A surface that mixes greasy side chains with exposed backbone and charged groups poses a chemical problem: a binder must cover the nonpolar parts without stranding polar atoms away from water. The target here, an MmcQ/YjbR family DNA-binding protein from Eubacteriales, presents such a surface across its strands and loops.

Target sequence: MTRDIFLSFCSTLELAEVYVPFALDPDTKAARHAGGKWFALLINLSGEDVINLKCDPVHGAFLRGSFEGVIPAYHMNKDHWISVYLERDVPDDLIQKLILDSYQLTAPKRKK

The starting design is a 64-residue minibinder that meets the target with two helices and a loop.

Starting sequence: SEAEREAIRLTGADMVRIARETPDPEFLGDMLQFVVGAMSEATGVSVAELERVKAAAVQQVRNE

The predicted pose of the binder on its target:
């Protein structure tokens, strides 16, 4: 998956915004629920495109054991976040599912 | 140095903005953990200094 396809996919999600959160690091982009939580961070890591995603801890442990391109989260809580290389061994349809999972895990709660 | 002081100031402003936009304190902690690590690598400012900047930003927003 290219970075442009990743950003386009995030922009198709309901009430999603893509923006640059840091003045001193314009190469990092965030996808967030409008007015709310980040569900993905796009990072340049040593010349490769990587995304940080929120992930169920059990699923994240499985993914890190199954794919070279899934590593413990870069600079984030490693139990609840993963880092995914966009252009290594993770299939594009699985990357899209993982983005959707993060989007749902970070969605605003309206119950009670 | 002046360059380090400016980096601290700009990163602190970003942290304050993020804290204002992120009312969930556990999720805010995850976001600011990223900022501390990423900005330390980008700017050379120590993690310890950026942790202090983070704490001040969170307290500032709570006091508003």
């Amino acid at each position: 998956m290219t970075r442009d396809i990743f950003l386009s996919f995030c922009s198709t999600l309901e009430l999603a915004e893509v923006y640059v959160p840091f003045a001193l690091d314009p190469d990092t982009k965030a996808a967030r629920h409008a007015g709310g939580k980040w569900f993905a961070l796009l990072i340049n890591l040593s010349g490769e495109d990587v995304i940080n995603l929120k992930c169920d801890p059990v699923h994240g442990a499985f993914l890190r054991g199954s794919f070279e391109g899934v590593i413990p989260a870069y600079h984030m809580n490693k139990d609840h976040w993963i880092s995914v290389y966009l252009e290594r061994d993770v299939p594009d349809d699985l990357i899209q599912k993982l983005i959707l999972d993060s989007y749902q895990l970070t969605a605003p709660k309206r119950k009670k | 140095s002046e360059a380090e002081r400016e980096a601290i100031r700009l990163t602190g402003a970003d942290m304050v903005r993020i804290a204002r936009e992120t009312p969930d304190p556990e999720f805010l902690g995850d976001m600011l953990q990223f900022v501390v690590g990423a900005m330390s690598e980008a700017t050379g400012v120590s993690v310890a200094e950026l942790e202090r900047v983070k704490a001040a930003a969170v307290q500032q927003v709570r006091n508003e």

All structures here are generated by a model, and every effect on binding is predicted from them rather than measured. Each candidate is built from the working design, the best so far, and compared with it. Changes always refer to the binder.

## Candidate 1

Does p.Arg17Glu sacrifice binding strength?

Prediction: No, strength is about preserved. Arg17, in the binder's first helix, donates a hydrogen bond to the backbone of target Pro21. Glutamate cannot do this and finds no lasting partner, which suggests that the bond contributes little. The starting design remains the working design.

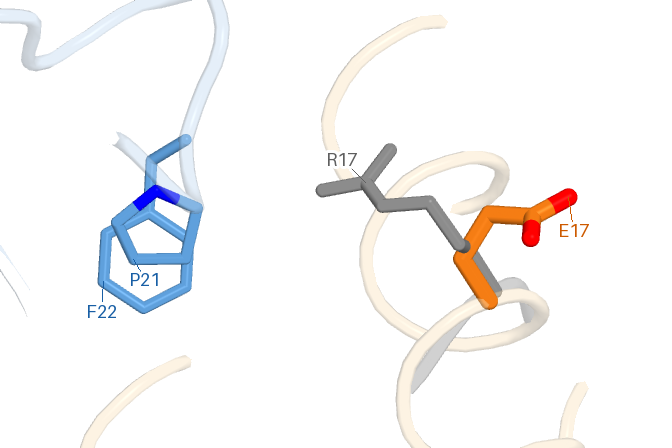
The p.Arg17Glu change beside target Pro21 and Phe22, with the old side chain gray, the new one orange and target residues blue. Throughout, dashed lines are the polar contacts of just the one model drawn; the discussion ignores those that don't recur across predictions.

## Candidate 2

Does the p.Glu41Ala variant enhance binding to the target?

Prediction: No, binding is essentially unaltered. Glu41, in the binder's second helix, hydrogen-bonds to target Tyr74 and His75, whereas alanine only grazes Tyr74. Water may satisfy these polar groups about as well as glutamate does. Glu41 stays.

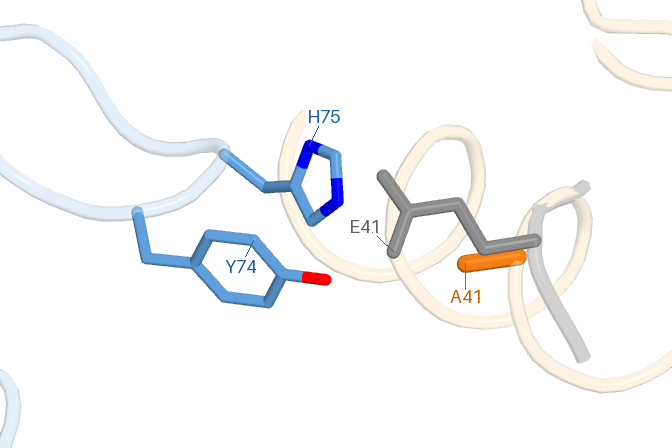
The p.Glu41Ala change beside target Tyr74 and His75.

## Candidate 3

Would the p.Asp14Ser/p.Phe27Leu variant bind less well than the working design?

Prediction: Yes, less well. In the first helix, binder Asp14 rests against target Phe22 and hydrogen-bonds to the Ala23 backbone; serine merely brushes Pro21 and Phe22. In the second, binder Phe27 spans target Lys37, Trp38, Trp81 and Thr106, while leucine reaches only Lys37. Either smaller side chain could account for the loss, and neither is kept.

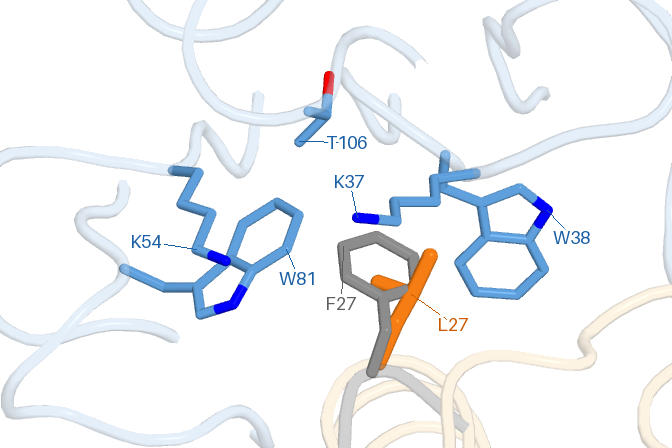
The p.Phe27Leu change among target Lys37, Trp38, Lys54, Trp81 and Thr106.

## Candidate 4

Would you keep the p.Arg17Ile/p.Asp30Met variant or drop it?

Prediction: Drop it; modelled binding suffers. Isoleucine gives up the bond to target Pro21. In the binder's second helix, Met30 still touches target Trp81 but lacks aspartate's hydrogen bond to it. Since losing the Pro21 bond is tolerated in candidate 1, suspicion falls on methionine or on isoleucine's branched shape, but the pair does not separate them.

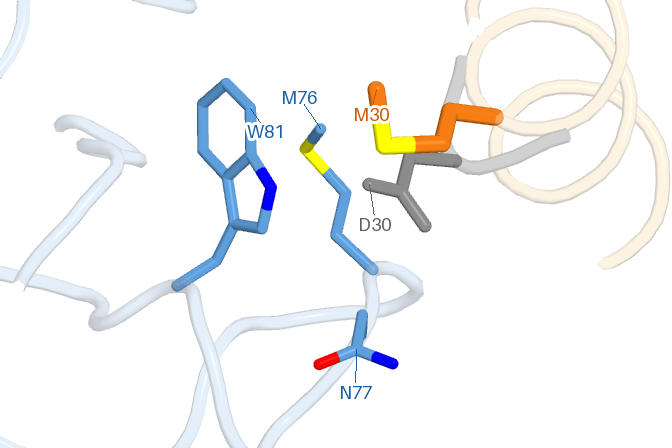
The p.Asp30Met change near target Met76, Asn77 and Trp81.

## Candidate 5

Does p.Asp24Glu cost binding strength?

Prediction: No, strength holds roughly steady. In the binder's loop, either acid lies against target Lys37 and forms a salt bridge with it. The flexible lysine probably accommodates the extra length. The working design keeps Asp24.

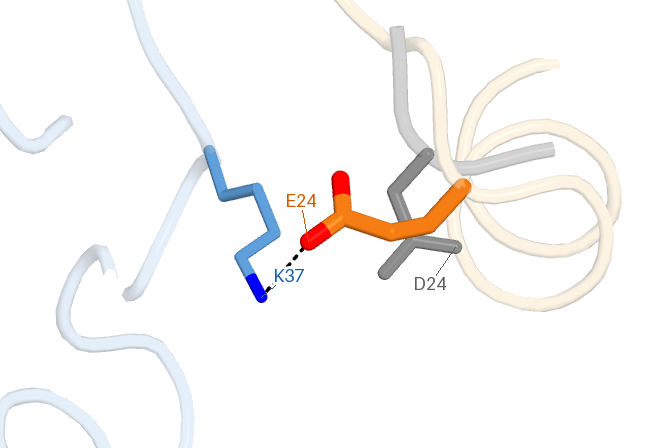
The p.Asp24Glu change beside target Lys37.

## Candidate 6

Does the p.Arg17Leu/p.Gly37Tyr variant enhance binding?

Prediction: No, binding is much the same. Leucine loses the bond to target Pro21. In the second helix, the backbone of binder Gly37 hydrogen-bonds to target His75, and tyrosine replaces that bond with packing against the same residue. This may be an even trade. Neither change is carried forward.

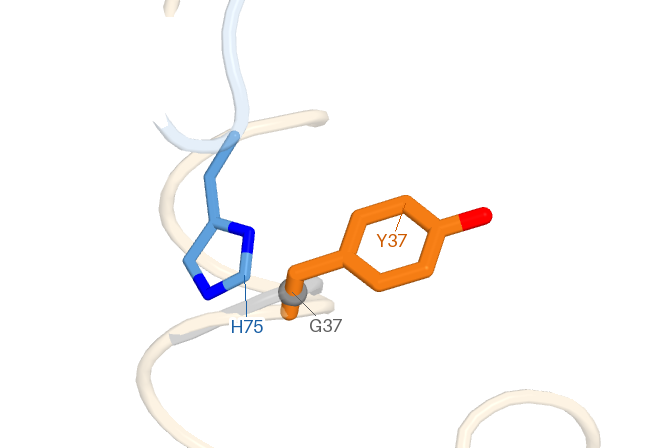
The p.Gly37Tyr change beside target His75.

## Candidate 7

Would the p.Val35Asn variant bind less well than the working design?

Prediction: No, it would bind better. Both side chains sit against target Phe22 from the second helix, so the local contact does not explain the gain. Elsewhere, binder Ile18 moves from target Trp38 to Phe22, and binder Met39 gains target Leu24. Binder Asp14 leaves Phe22, and binder Glu21 loses its salt bridge to target Arg32. This resettling may be what helps. Asn35 joins the working design.

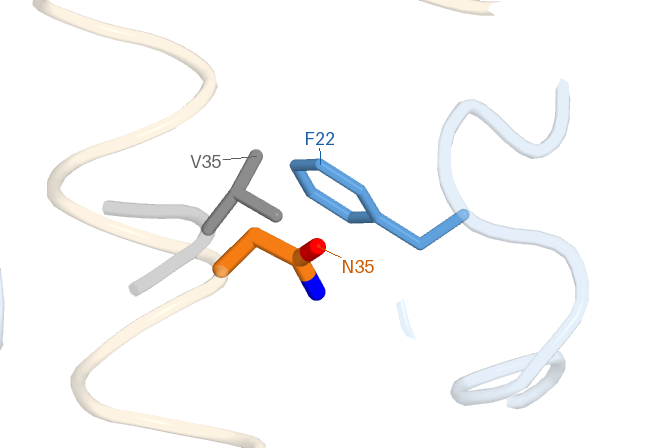
The p.Val35Asn change beside target Phe22.

## Candidate 8

Would you keep or drop p.Phe27Tyr/p.Asp30Ile?

Prediction: Drop it; computed binding suffers greatly. Binder Tyr27 retains target Lys37 and Trp38 and adds Trp81. Binder Ile30 presses against target Tyr74 and Trp81, where aspartate only skims Met76 and Trp81. However, the binder shifts on the target, breaking its Asp24 salt bridge to Lys37 and pulling its Phe34 off target Phe22. The local gains seem to come at the expense of the overall fit.

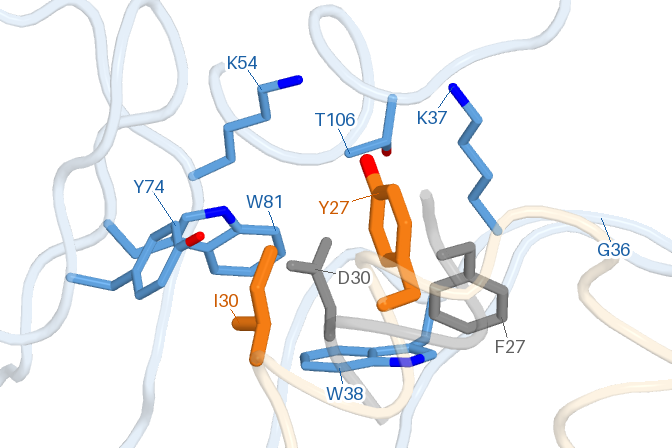
The p.Phe27Tyr/p.Asp30Ile changes among target residues including Lys37, Trp38, Tyr74 and Trp81.

## Candidate 9

Does p.Arg17Pro sacrifice binding strength?

Prediction: Yes, a great deal. The bond to target Pro21 disappears, as does the one between binder Gly37 and target His75. Other replacements shed the Pro21 bond harmlessly, so the likelier cause is proline itself, which lacks a backbone NH and may distort the first helix. Arg17 stays.

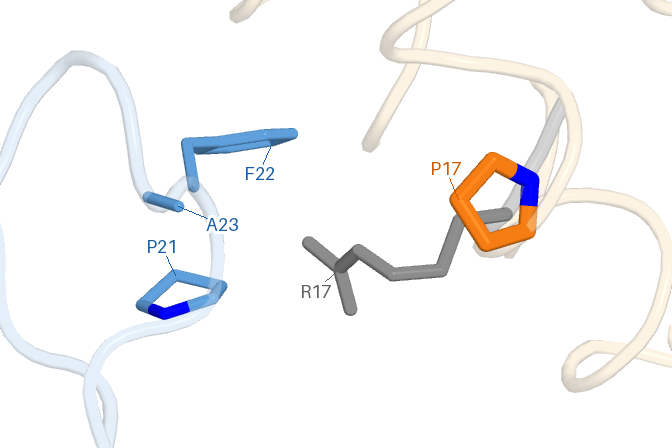
The p.Arg17Pro change near target Pro21, Phe22 and Ala23.

## Candidate 10

Does the p.Phe27Gln variant enhance binding to the target?

Prediction: Yes, it enhances binding. Glutamine keeps phenylalanine's contacts with target Lys37 and Trp38 and adds a hydrogen bond to the Trp38 backbone. Binder Glu26 now forms salt bridges with target Lys37 and Lys54, while binder Asp24 loses its own. An amide may suit this spot because it can satisfy backbone that a phenyl ring can only cover. Gln27 is carried forward.

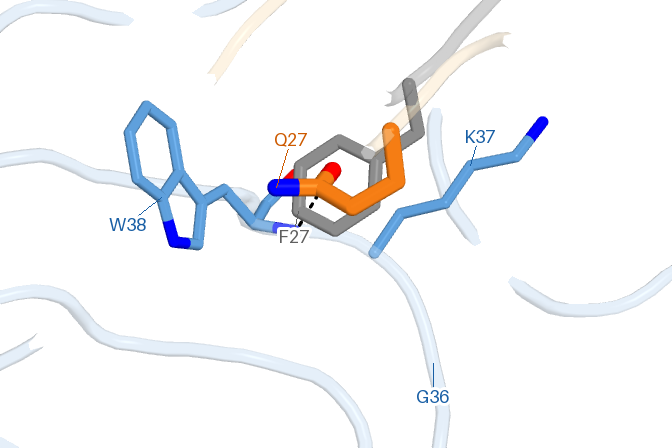
The p.Phe27Gln change beside target Gly36, Lys37 and Trp38.

## Candidate 11

Would p.Gln33Met/p.Phe34Tyr bind less well than the working design?

Prediction: No, it would bind better. In the second helix, binder Met33 touches target His75 as well as glutamine's partner, Met76. Binder Tyr34 loses target Thr28 but keeps the ring's place among Phe22, Leu41, Ile43, His75 and Met76, along with the backbone-to-backbone hydrogen bond to His75. Broader nonpolar cover from methionine is a plausible benefit, though neither change is isolated. Both enter the working design.

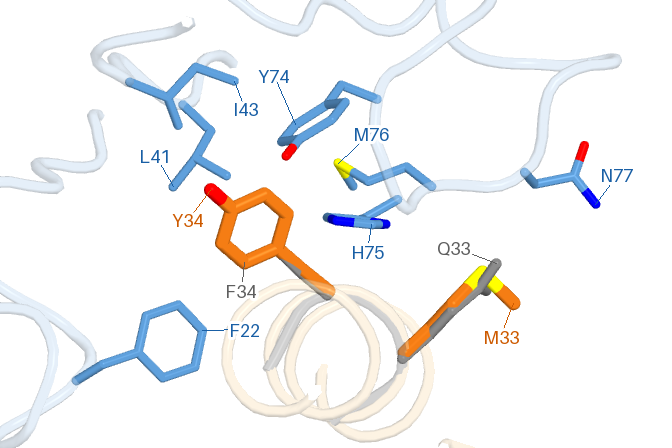
The p.Gln33Met/p.Phe34Tyr changes among target residues including Phe22, Leu41, Ile43, His75 and Met76.

## Candidate 12

Would you keep the p.Tyr34Met variant or drop it?

Prediction: Drop it; expected binding falls sharply. Methionine still reaches target Phe22, Leu41, Ile43 and Met76, and adds Tyr74, but loses both the packing and the backbone bond with His75. A rigid ring probably fills this site and steadies the helix better than a flexible chain can.

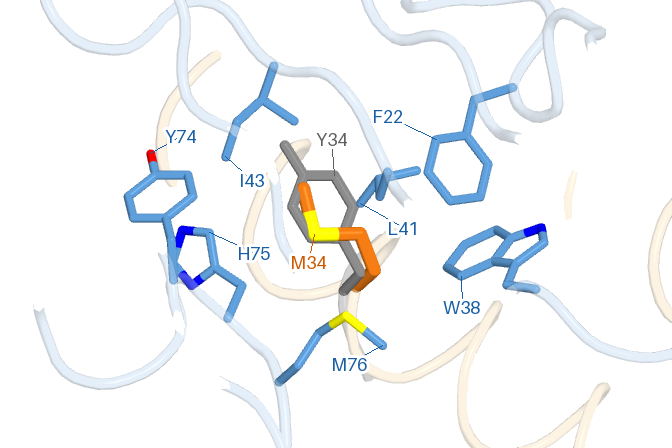
The p.Tyr34Met change among target residues including Phe22, Leu41, Ile43, Tyr74 and His75.

## Candidate 13

Does p.Asp14Glu/p.Asn35Leu give up binding strength?

Prediction: No, strength improves. Binder Asp14 engages only target Ala23, whereas the longer glutamate lies along Phe22, Ala23 and Leu24 and hydrogen-bonds to the backbone of the latter two. Binder Leu35 keeps asparagine's contact with target Phe22, which binder Met31 now also touches. Better reach, a greasier neighbor for the ring, or both may explain the gain. Both changes are kept.

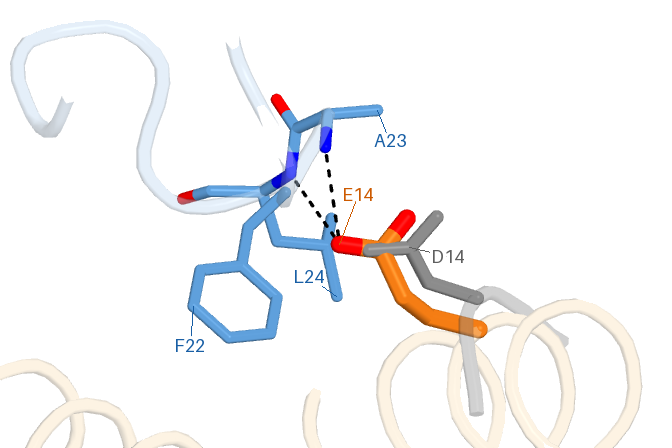
The p.Asp14Glu change beside target Phe22, Ala23 and Leu24.

## Candidate 14

Does the p.Asp30Gln/p.Tyr34Phe variant enhance binding?

Prediction: No, it reduces binding. Binder Gln30 keeps target Met76 and adds Trp81. Binder Phe34 regains target Thr28 but loses the backbone bond to His75. That loss may matter, yet phenylalanine makes this bond in earlier designs, so the missing hydroxyl alone cannot be blamed. The working design keeps Asp30 and Tyr34.

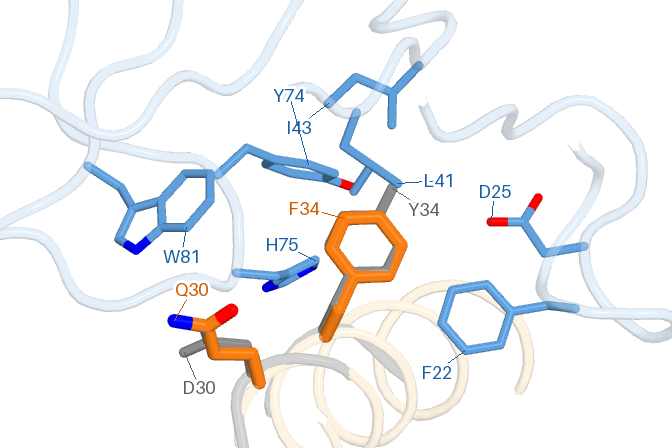
The p.Asp30Gln/p.Tyr34Phe changes among target residues including Phe22, Leu41, Ile43, His75 and Trp81.

## Candidate 15

Would the p.Glu41His variant bind less well than the working design?

Prediction: No, about as well. Glutamate leans on target Tyr74 and His75 and hydrogen-bonds to Tyr74, while histidine makes only glancing contact with them. As with alanine, these interactions appear dispensable. Glu41 stays.

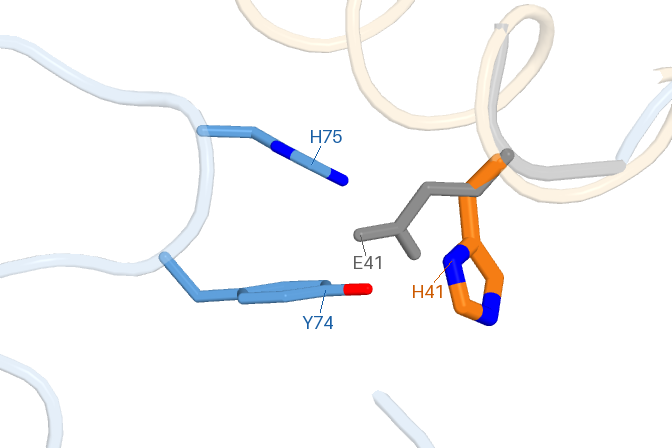
The p.Glu41His change beside target Tyr74 and His75.

## Candidate 16

Would you keep or drop p.Arg17Leu on its own?

Prediction: Either way; modelled binding hardly shifts. Leucine forfeits the bond to target Pro21 and makes no persistent contact instead, supporting the idea that this position mainly needs to stay helical. The working design is unchanged.

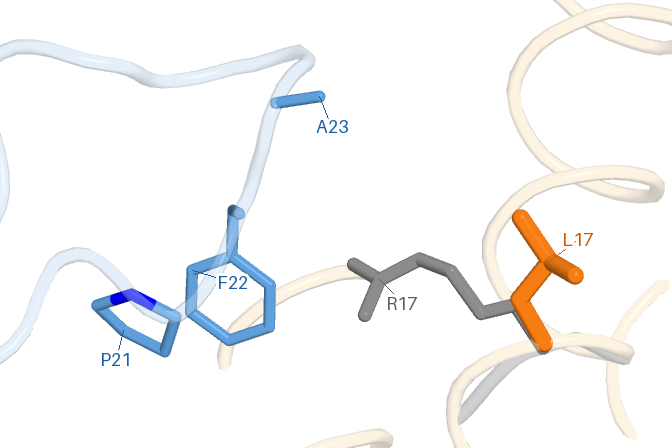
The p.Arg17Leu change near target Pro21, Phe22 and Ala23.

## Candidate 17

Does p.Glu14Trp sacrifice binding strength?

Prediction: Yes, severely. Tryptophan touches only target Leu24 and loses glutamate's hydrogen bonds to the Ala23 and Leu24 backbone. Binder Leu10, Arg17 and Met31 also lose contacts with this target loop. The bulky ring cannot accept hydrogen bonds as a carboxylate does, and it may crowd its neighbors away. Glu14 stays.

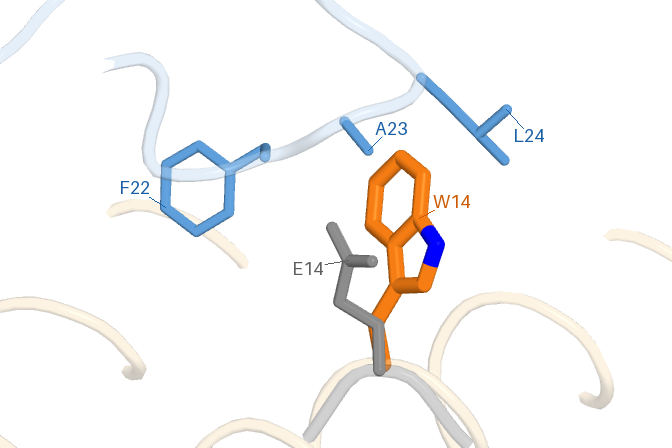
The p.Glu14Trp change beside target Phe22, Ala23 and Leu24.

## What the predictions favor

The best design is candidate 13, which is predicted to bind far better than the start and has a confidently modelled interface. It carries p.Asp14Glu/p.Phe27Gln/p.Gln33Met/p.Phe34Tyr/p.Val35Leu.

Final sequence: SEAEREAIRLTGAEMVRIARETPDPEQLGDMLMYLVGAMSEATGVSVAELERVKAAAVQQVRNE

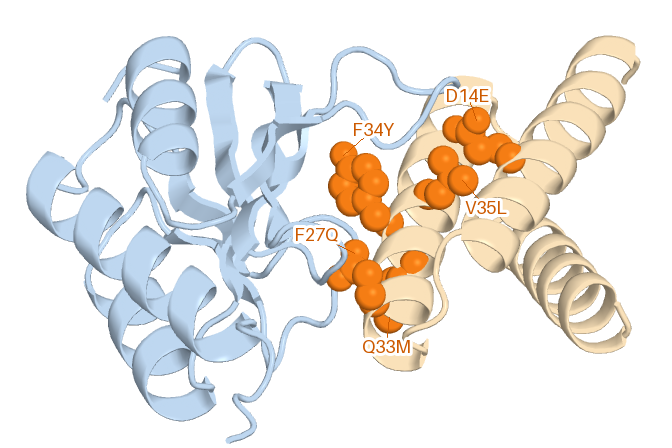
The whole final complex, with the target pale blue, the binder pale orange and side chains that differ from the start as orange spheres.

The predictions favor an aromatic anchor flanked by polar side chains that reach the target's backbone. The anchor is binder position 34, here tyrosine, seated among target Phe22, Leu41, Ile43 and His75. Glutamate at binder position 14 bonds to the target's Ala23 and Leu24 backbone, and glutamine at 27 to its Trp38 backbone, while binder Glu26 pairs with nearby target lysines. Methionine at binder position 33 and leucine at 35 supply nonpolar cover, although each is tested only alongside another change.

Binder positions 17 and 41 appear tolerant despite their hydrogen bonds. The predictions argue against proline at 17, tryptophan at 14 and methionine in place of the ring at 34. They also suggest caution in replacing binder Asp30, since every candidate that does so fares worse, though always with a second change.